Q: The target is a bacterial MIP18 family-like domain-containing protein, with this sequence: MDNYKLNAKEKEVVDILKEIKDPETDMDIVSLGLVYGFTIEGDSIDVWMDFQGNTPQCFFCKTLAWSIIEKISTEVINKLKSKFKSVRVVEATNPKIVYKSST

The starting binder is a nanobody, numbered sequentially along its chain: EVQLVESGGGVVQPGGSLRLSCVASRITSSVFPMAWYRQTPGNQRDWLATIDLLGRTKYADSVKGRFTVSRDNAKNTVYLQMNSLRPEDTALYYCRDLPGDYWGQGTLVTVSS

The predicted pose of the binder on its target:
Amino acid sequence: MDNYKLNAKEKEVVDILKEIKDPETDMDIVSLGLVYGFTIEGDSIDVWMDFQGNTPQCFFCKTLAWSIIEKISTEVINKLKSKFKSVRVVEATNPKIVYKSST
Amino acid sequence: EVQLVESGGGVVQPGGSLRLSCVASRITSSVFPMAWYRQTPGNQRDWLATIDLLGRTKYADSVKGRFTVSRDNAKNTVYLQMNSLRPEDTALYYCRDLPGDYWGQGTLVTVSS
């Protein structure tokens, strides 16, 4: 029995993020483990990305080129800004590293 | 603040089973992987299992096939089902949300005859 259920807003975020593909593999960034997690606070969302390959459960476990990080970060912002007033893309193990912000 | 509380530990005979629980208190809507660790005296904490935001699981070789992690999002609870327990599984068991830097008190599992 699968006991893991997201609420409706959380599921919507996961589904949106699954539309974004890594250009090298053509696999979505959630299934690859690049999306580590996210935090929703009111109209704001932080998307925590494992771009440095530093989390203990990473599937993708490599440092990405900056051009790929930029492309993925831009797509995250573009896909989520219709749902959230503020969107940030941050590094999963060091949230002081902000890759992109909608504001 | 997020708090993690482990429970379900106890004393069990070899070959027995226990189910540990990890309850998370959330102030904001956060979706992150959760992991189980254990620690014996004089050693570092050993990673055992992780469940990610899709419900995918990974296990350390030492527990693969015997331990199962699951999550009940409605209760904000992650479980560790431990079967076929051995004396070497005796340890203090911890759960952790992986962005967090805090460890709780843990829950003690003792496997002895």
């Amino acid at each position: 029995m699968d006991n893991y259920k997201l609420n409706a807003k959380e599921k919507e975020v996961v589904d949106i993020l699954k539309e974004i593909k890594d250009p090298e593999t053509d696999m979505d960034i959630v299934s690859l483990g690049l999306v580590y997690g996210f935090t929703i606070e009111g109209d704001s969302i932080d998307v925590w990305m494992d771009f440095q390959g530093n989390t203990p459960q990473c599937f993708f476990c490599k440092t990405l080129a900056w051009s790929i990080i930029e492309k993925i970060s831009t797509e995250v912002i573009n896909k989520l800004k219709s749902k959230f007033k503020s969107v940030r893309v941050v590094e999963a193990t060091n949230p002081k590293i902000v890759y992109k912000s909608s504001t | 603040e997020v708090q993690l509380v482990e429970s379900g530990g106890g004393v069990v005979q070899p070959g027995g089973s226990l189910r540990l629980s990890c309850v998370a208190s959330r102030i904001t809507s956060s979706v992150f992987p959760m992991a189980w660790y254990r620690q014996t005296p004089g050693n570092q904490r050993d990673w055992l299992a992780t469940i990610d935001l899709l419900g995918r699981t990974k296990y350390a070789d030492s527990v693969k096939g015997r331990f199962t992690v699951s999550r009940d999002n409605a209760k904000n609870t992650v479980y560790l089902q431990m079967n076929s327990l051995r004396p070497e599984d005796t340890a203090l068991y911890y759960c952790r949300d992986l962005p967090g830097d805090y460890w709780g008190q843990g829950t003690l599992v003792t496997v002895s005859s």

All structures and effects discussed here are computed, not measured by experiment.

What does the binder mutant Ser30→Thr + Phe32→Arg + Leu54→Lys do?

A: Predicted affinity is far lower, and no reliable pose emerges. In the baseline, CDR1's Ser30 hydrogen-bonds to target Thr39 and Phe32 lies against target Tyr36, Gly37, Phe38 and Trp48, while CDR2's Leu54 meets target Val30. Positive charges probably suit these largely nonpolar surfaces poorly.

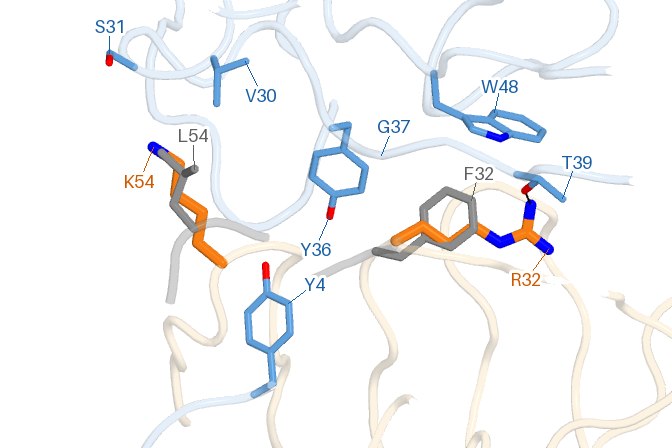
Phe32→Arg + Leu54→Lys near target Val30, Tyr36 and Trp48, with old side chains gray, new ones orange and target residues blue. Throughout, dashed lines are the polar contacts of just the one model drawn; the discussion ignores those that don't recur across predictions.

Q: And Thr50→Ser + Gly55→Ser, both in CDR2?

A: The predicted effect is neutral, so the baseline stays. Ser50 sits closer against target Gln57 than threonine does, while position 55 loses its faint contact with target Tyr4.

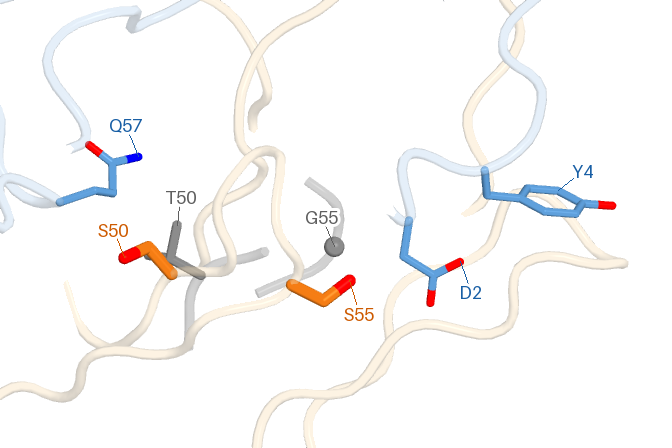
Thr50→Ser + Gly55→Ser with target Asp2, Tyr4 and Gln57.

Q: What about Thr28→Ser + Leu54→Val + Arg56→Gln?

A: Predicted affinity is about the same, and nothing is carried forward. Ser28 in CDR1 keeps the contact with target Glu41, but the shorter Val54 only grazes target Val30 and its neighbours. Gln56 in CDR2 gives up arginine's hydrogen bonds to the backbone of target Val30 and Ser31. The contacts don't explain why these losses cost so little.

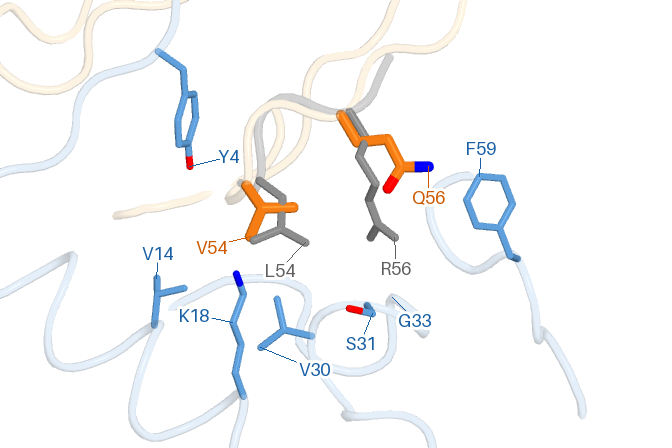
Leu54→Val + Arg56→Gln with target Val30, Ser31 and Phe59.

Q: How does Phe32→Asp + Leu54→Glu fare?

A: The predicted effect is negative, with no dependable pose. Carboxylates replace the ring beside target Phe38 and the leucine on target Val30, and burying them would likely be costly.

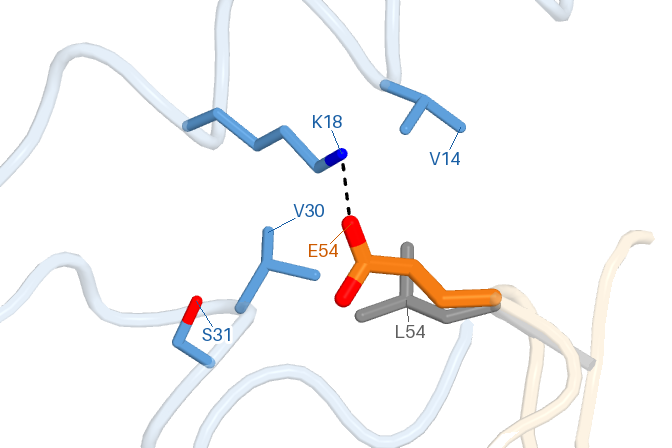
Leu54→Glu with target Val14, Lys18, Val30 and Ser31.

Q: What happens with Thr28→Tyr + Pro33→Ile + Leu98→Ser?

A: Predicted affinity is higher, and this mutant becomes the baseline. Tyr28 reaches target Thr39 as well as Glu41. Ile33 in CDR1 rests on target Tyr36 and Phe59 and forms a backbone hydrogen bond with Tyr36. Proline has no amide hydrogen to donate, so this replacement plausibly helps, though it is not isolated. Ser98 in CDR3 loses most of leucine's contact with target Tyr36 and Pro56.

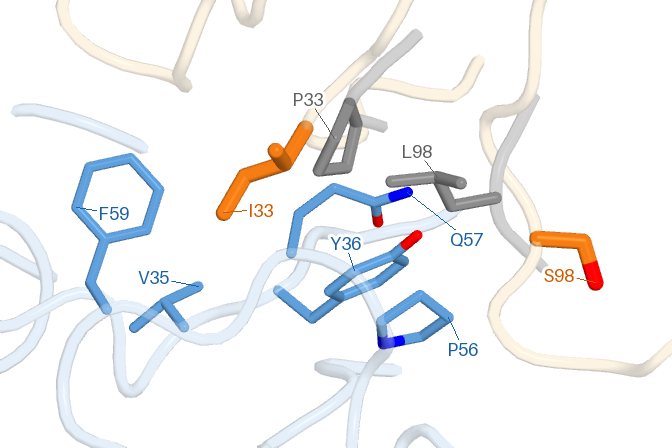
Pro33→Ile + Leu98→Ser with target Tyr36, Pro56, Gln57 and Phe59.

Q: What of Ser29→Leu + Asp52→Ile?

A: The predicted effect is positive, and both replacements are kept. Leu29 in CDR1 gives up serine's hydrogen bonds to target Glu10 and Ile40. In CDR2, however, Ile52 contacts target Tyr36 as well as Phe59, and a hydrocarbon probably suits those rings better than aspartate. The pose shifts, bringing binder Ile33 onto target Trp48 and letting binder Thr50 hydrogen-bond to target Gln57.

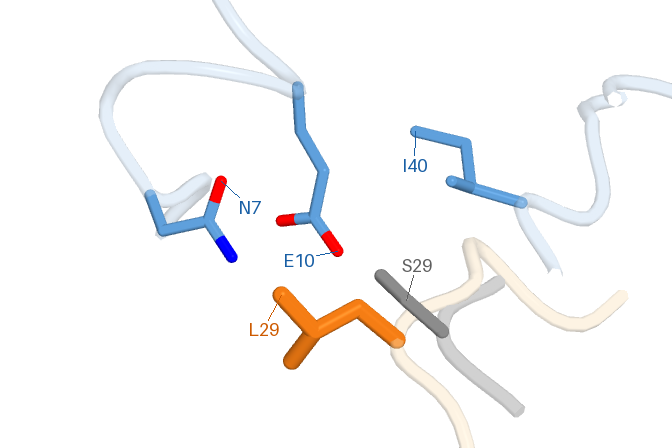
Ser29→Leu with target Asn7, Glu10 and Ile40.

Q: And Val31→Ser + Gly55→Asp + Ser98→Glu?

A: Predicted affinity is essentially unchanged, so the baseline holds. Ser31 in CDR1 loses valine's packing and its backbone hydrogen bond with target Phe38, while Asp55 settles against target Tyr4. Position 98 trades a hydrogen bond to the backbone of target Ala92 for one to target Gln57, which binder Thr50 releases. Gains and losses may cancel.

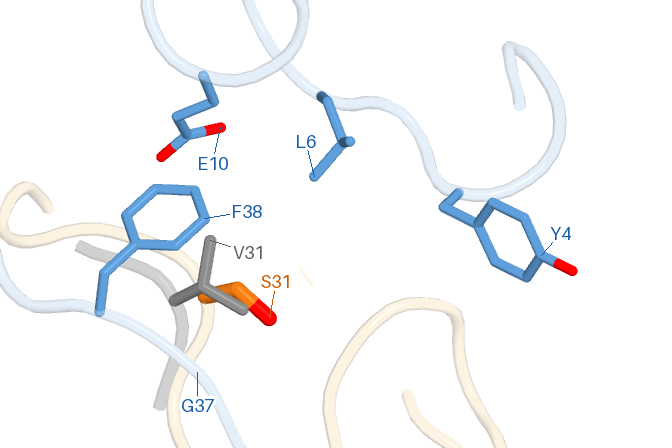
Val31→Ser with target Tyr4, Glu10 and Phe38.

Q: What does Tyr28→Met + Arg56→Tyr + Pro99→Phe do?

A: The predicted effect is strongly negative, and the pose becomes uncertain. Tyr28 hardly contacts the target in the baseline, so the other positions are likelier causes. Arg56 hydrogen-bonds to the backbone of target Ser31, and CDR3's Pro99 sits against target Trp48. Bulky rings may fit neither place.

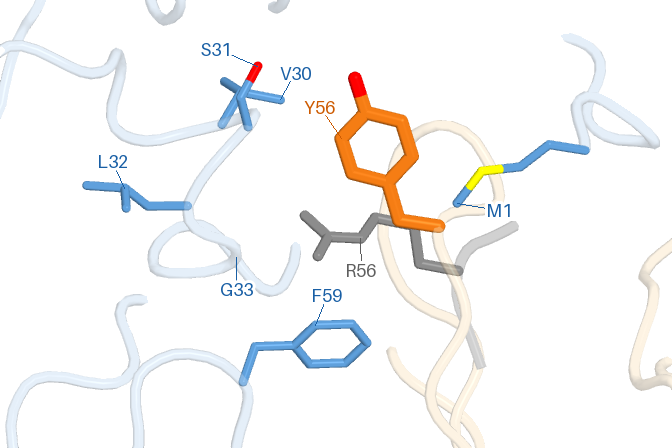
Arg56→Tyr with target Val30, Ser31 and Phe59.

Q: How about Tyr28→Thr + Val31→Ser + Gly55→Asp?

A: Predicted affinity is higher, making this the new baseline. Thr28 has no lasting target contact, Asp55 lies against target Tyr4, and Ser31 this time keeps the backbone bond with target Phe38. Binder Phe32 gains target Leu6 and Glu10, perhaps using room that valine vacates. The replacements at 31 and 55 also appear in the neutral mutant with Tyr28 and Glu98, so their value seems to depend on context.

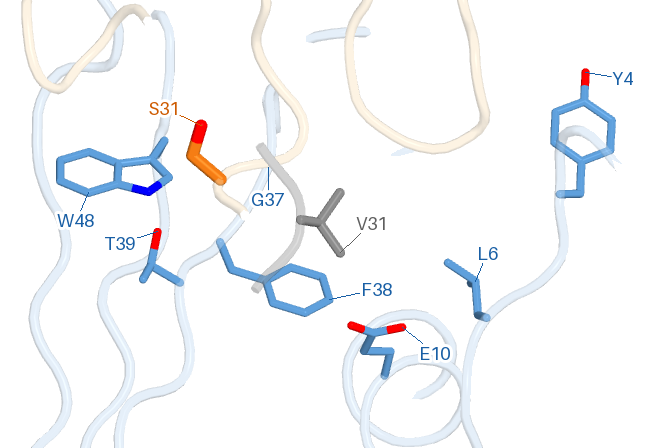
Val31→Ser with target Leu6, Glu10 and Phe38.

Q: What about Leu54→Asn + Pro99→Ala?

A: Predicted affinity is much lower, with no trustworthy pose. In the baseline, Leu54 leans on target Tyr4 and Pro99 on target Trp48. Both replacements offer those rings less hydrocarbon surface, and alanine may also loosen CDR3.

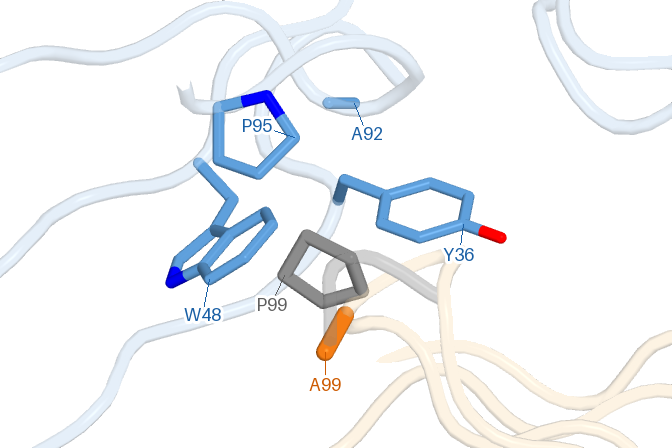
Pro99→Ala with target Tyr36, Trp48 and Pro95.

Q: And Phe32→Met + Leu54→Tyr?

A: The predicted effect is negative. Met32 keeps target Glu10, Gly37 and Phe38 but loses Leu6. Tyr54 spreads beyond target Tyr4 to Met1, Val14 and Val30, yet binder Ser31 loses its backbone bond with target Phe38. The wider contact apparently cannot make up for weaker pairing with the target's strand.

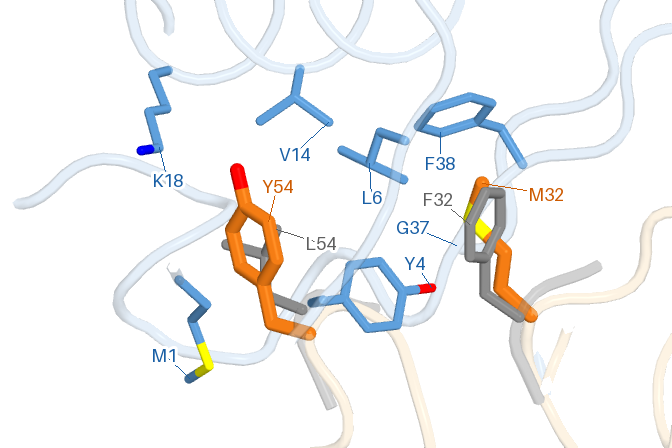
Phe32→Met + Leu54→Tyr with target Tyr4, Leu6, Val14 and Phe38.

Q: What does Leu53→Trp + Arg56→Tyr give?

A: Far lower predicted affinity, and no convincing pose. CDR2's Leu53 nestles against target Val14, Gly37 and Phe38 while its backbone pairs with target Tyr36, and tryptophan may be too large there. Tyrosine at 56 also removes the guanidinium group, which is well suited to bonding the backbone of target Val30 and Ser31.

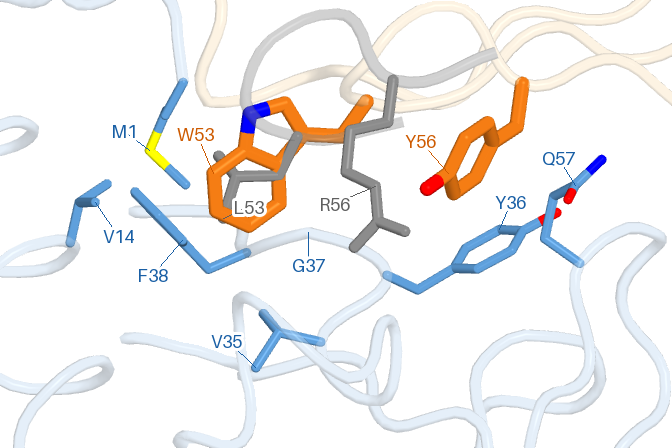
Leu53→Trp + Arg56→Tyr with target Val14, Tyr36, Gly37 and Phe38.

Q: How does Thr50→Ile + Leu54→Val compare?

A: Predicted affinity is lower. Ile50 contacts target Tyr36, Gln57 and Phe59 but lacks the hydroxyl that bonds to Gln57. Val54 touches target Tyr4 and Val30, and binder Arg56 loses its bond to that valine's backbone. Since Val54 also occurs in an earlier neutral mutant, the missing hydroxyl is a reasonable suspect, although the pose has changed since then.

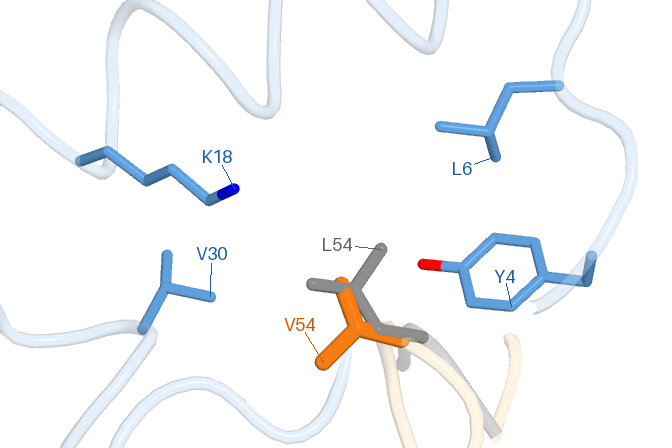
Leu54→Val with target Tyr4 and Val30.

Q: What about Leu54→Met + Thr57→Glu, both in CDR2?

A: The predicted effect is negative by a large margin. Met54 only brushes target Tyr4, and Glu57 loses threonine's faint contact with target Phe59. The binder's framework residues Tyr37 and Trp47 also let go of target Gln57, which suggests a disturbance reaching beyond the loop.

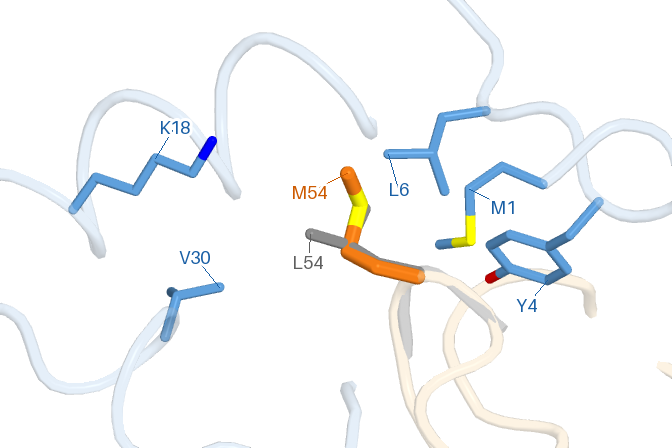
Leu54→Met with target Met1, Tyr4 and Val30.

Q: What happens with Ile52→Asp + Asp55→Gly, which restores two starting residues?

A: Predicted affinity is far lower. Asp52 keeps target Phe59 but loses Tyr36, and Gly55 leaves target Tyr4. The pose shifts, and binder Phe32 moves off target Leu6 and Glu10 toward Trp48. Ile52 and Asp55 seem to hold the favored orientation, though their shares cannot be separated.

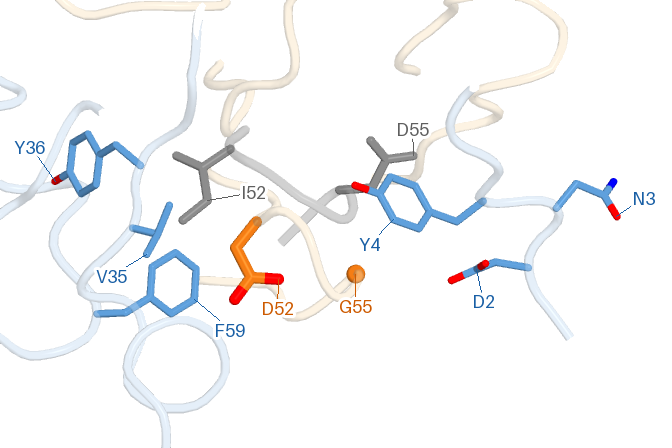
Ile52→Asp + Asp55→Gly with target Tyr4, Tyr36 and Phe59.

Q: And Phe32→Leu + Leu54→Asn + Arg96→Ser?

A: The predicted effect is strongly negative, leaving no credible pose. Leucine may underfill the space Phe32 occupies by target Leu6 and Phe38, and asparagine again puts a polar group by target Tyr4. CDR3's Arg96 only skims target Gln57, so its contacts reveal little about its role.

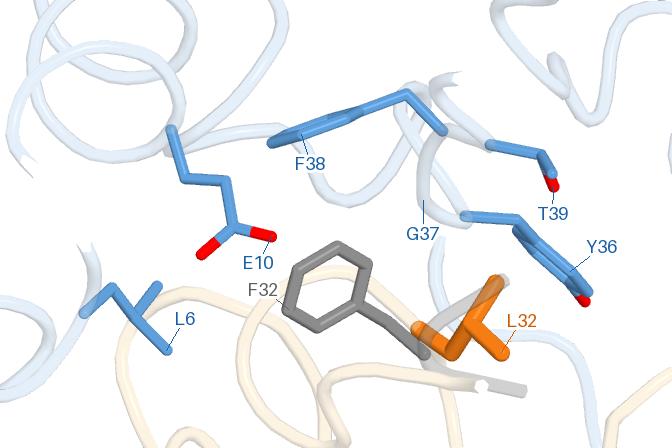
Phe32→Leu with target Leu6, Glu10, Gly37 and Phe38.

Q: What does Leu53→Asn + Leu54→Tyr + Pro99→Leu do?

A: Predicted affinity is much lower, and the binder finds no well-defined pose. Asparagine brings an amide to the nonpolar site by target Val14 and Phe38, while the side chains facing target Tyr4 and Trp48 both grow. Any of these could contribute.

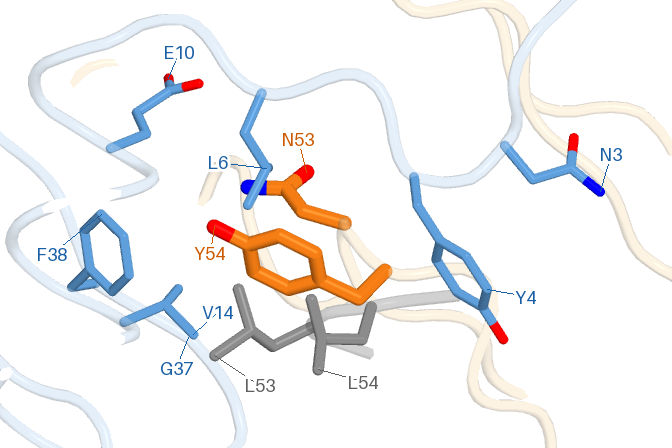
Leu53→Asn + Leu54→Tyr, laid onto the baseline's pose, with target Tyr4, Val14 and Phe38.

Q: Which design is best overall?

A: The baseline reached with Tyr28→Thr + Val31→Ser + Gly55→Asp. Its modelled interface is confident, and its predicted affinity is far higher than the start's. With position 28 back to threonine, it carries Ser29→Leu + Val31→Ser + Pro33→Ile + Asp52→Ile + Gly55→Asp + Leu98→Ser.

Its sequence is: EVQLVESGGGVVQPGGSLRLSCVASRITLSSFIMAWYRQTPGNQRDWLATIILLDRTKYADSVKGRFTVSRDNAKNTVYLQMNSLRPEDTALYYCRDSPGDYWGQGTLVTVSS

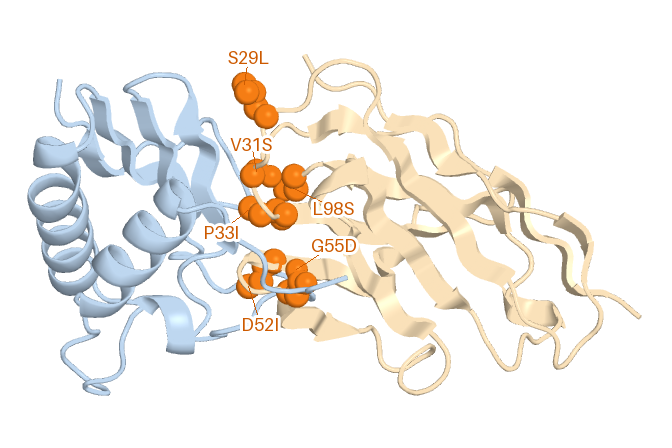
The final complex, with the target pale blue, the binder pale orange and side chains that differ from the start as orange spheres.

Q: What does this target want from a binder?

A: The predictions favor backbone pairing with the target's strand, from binder Ser31 to target Phe38 and binder Leu53 to target Tyr36, surrounded by well-fitted nonpolar side chains. These are phenylalanine at 32 by target Leu6 and Phe38, isoleucines at 33 and 52 on target Tyr36, leucine at 53 by target Val14, leucine at 54 on target Tyr4, and proline at 99 on target Trp48.

Around that core, they favor aspartate at 55 beside target Tyr4, and hydroxyls at binder Thr50 and Tyr37 for target Gln57. Binder Arg56 and Lys58 supply long side chains that lie on target Phe59 and hydrogen-bond to the target's backbone.

They disfavor charges at 32 and 54, aspartate at 52, tyrosine at 56, and departures from Phe32, Leu53 or Pro99. Even nonpolar substitutes for Leu54 bring no predicted gain. Because every mutant combines replacements, these preferences are inferences, but they point to fit mattering more than added bulk.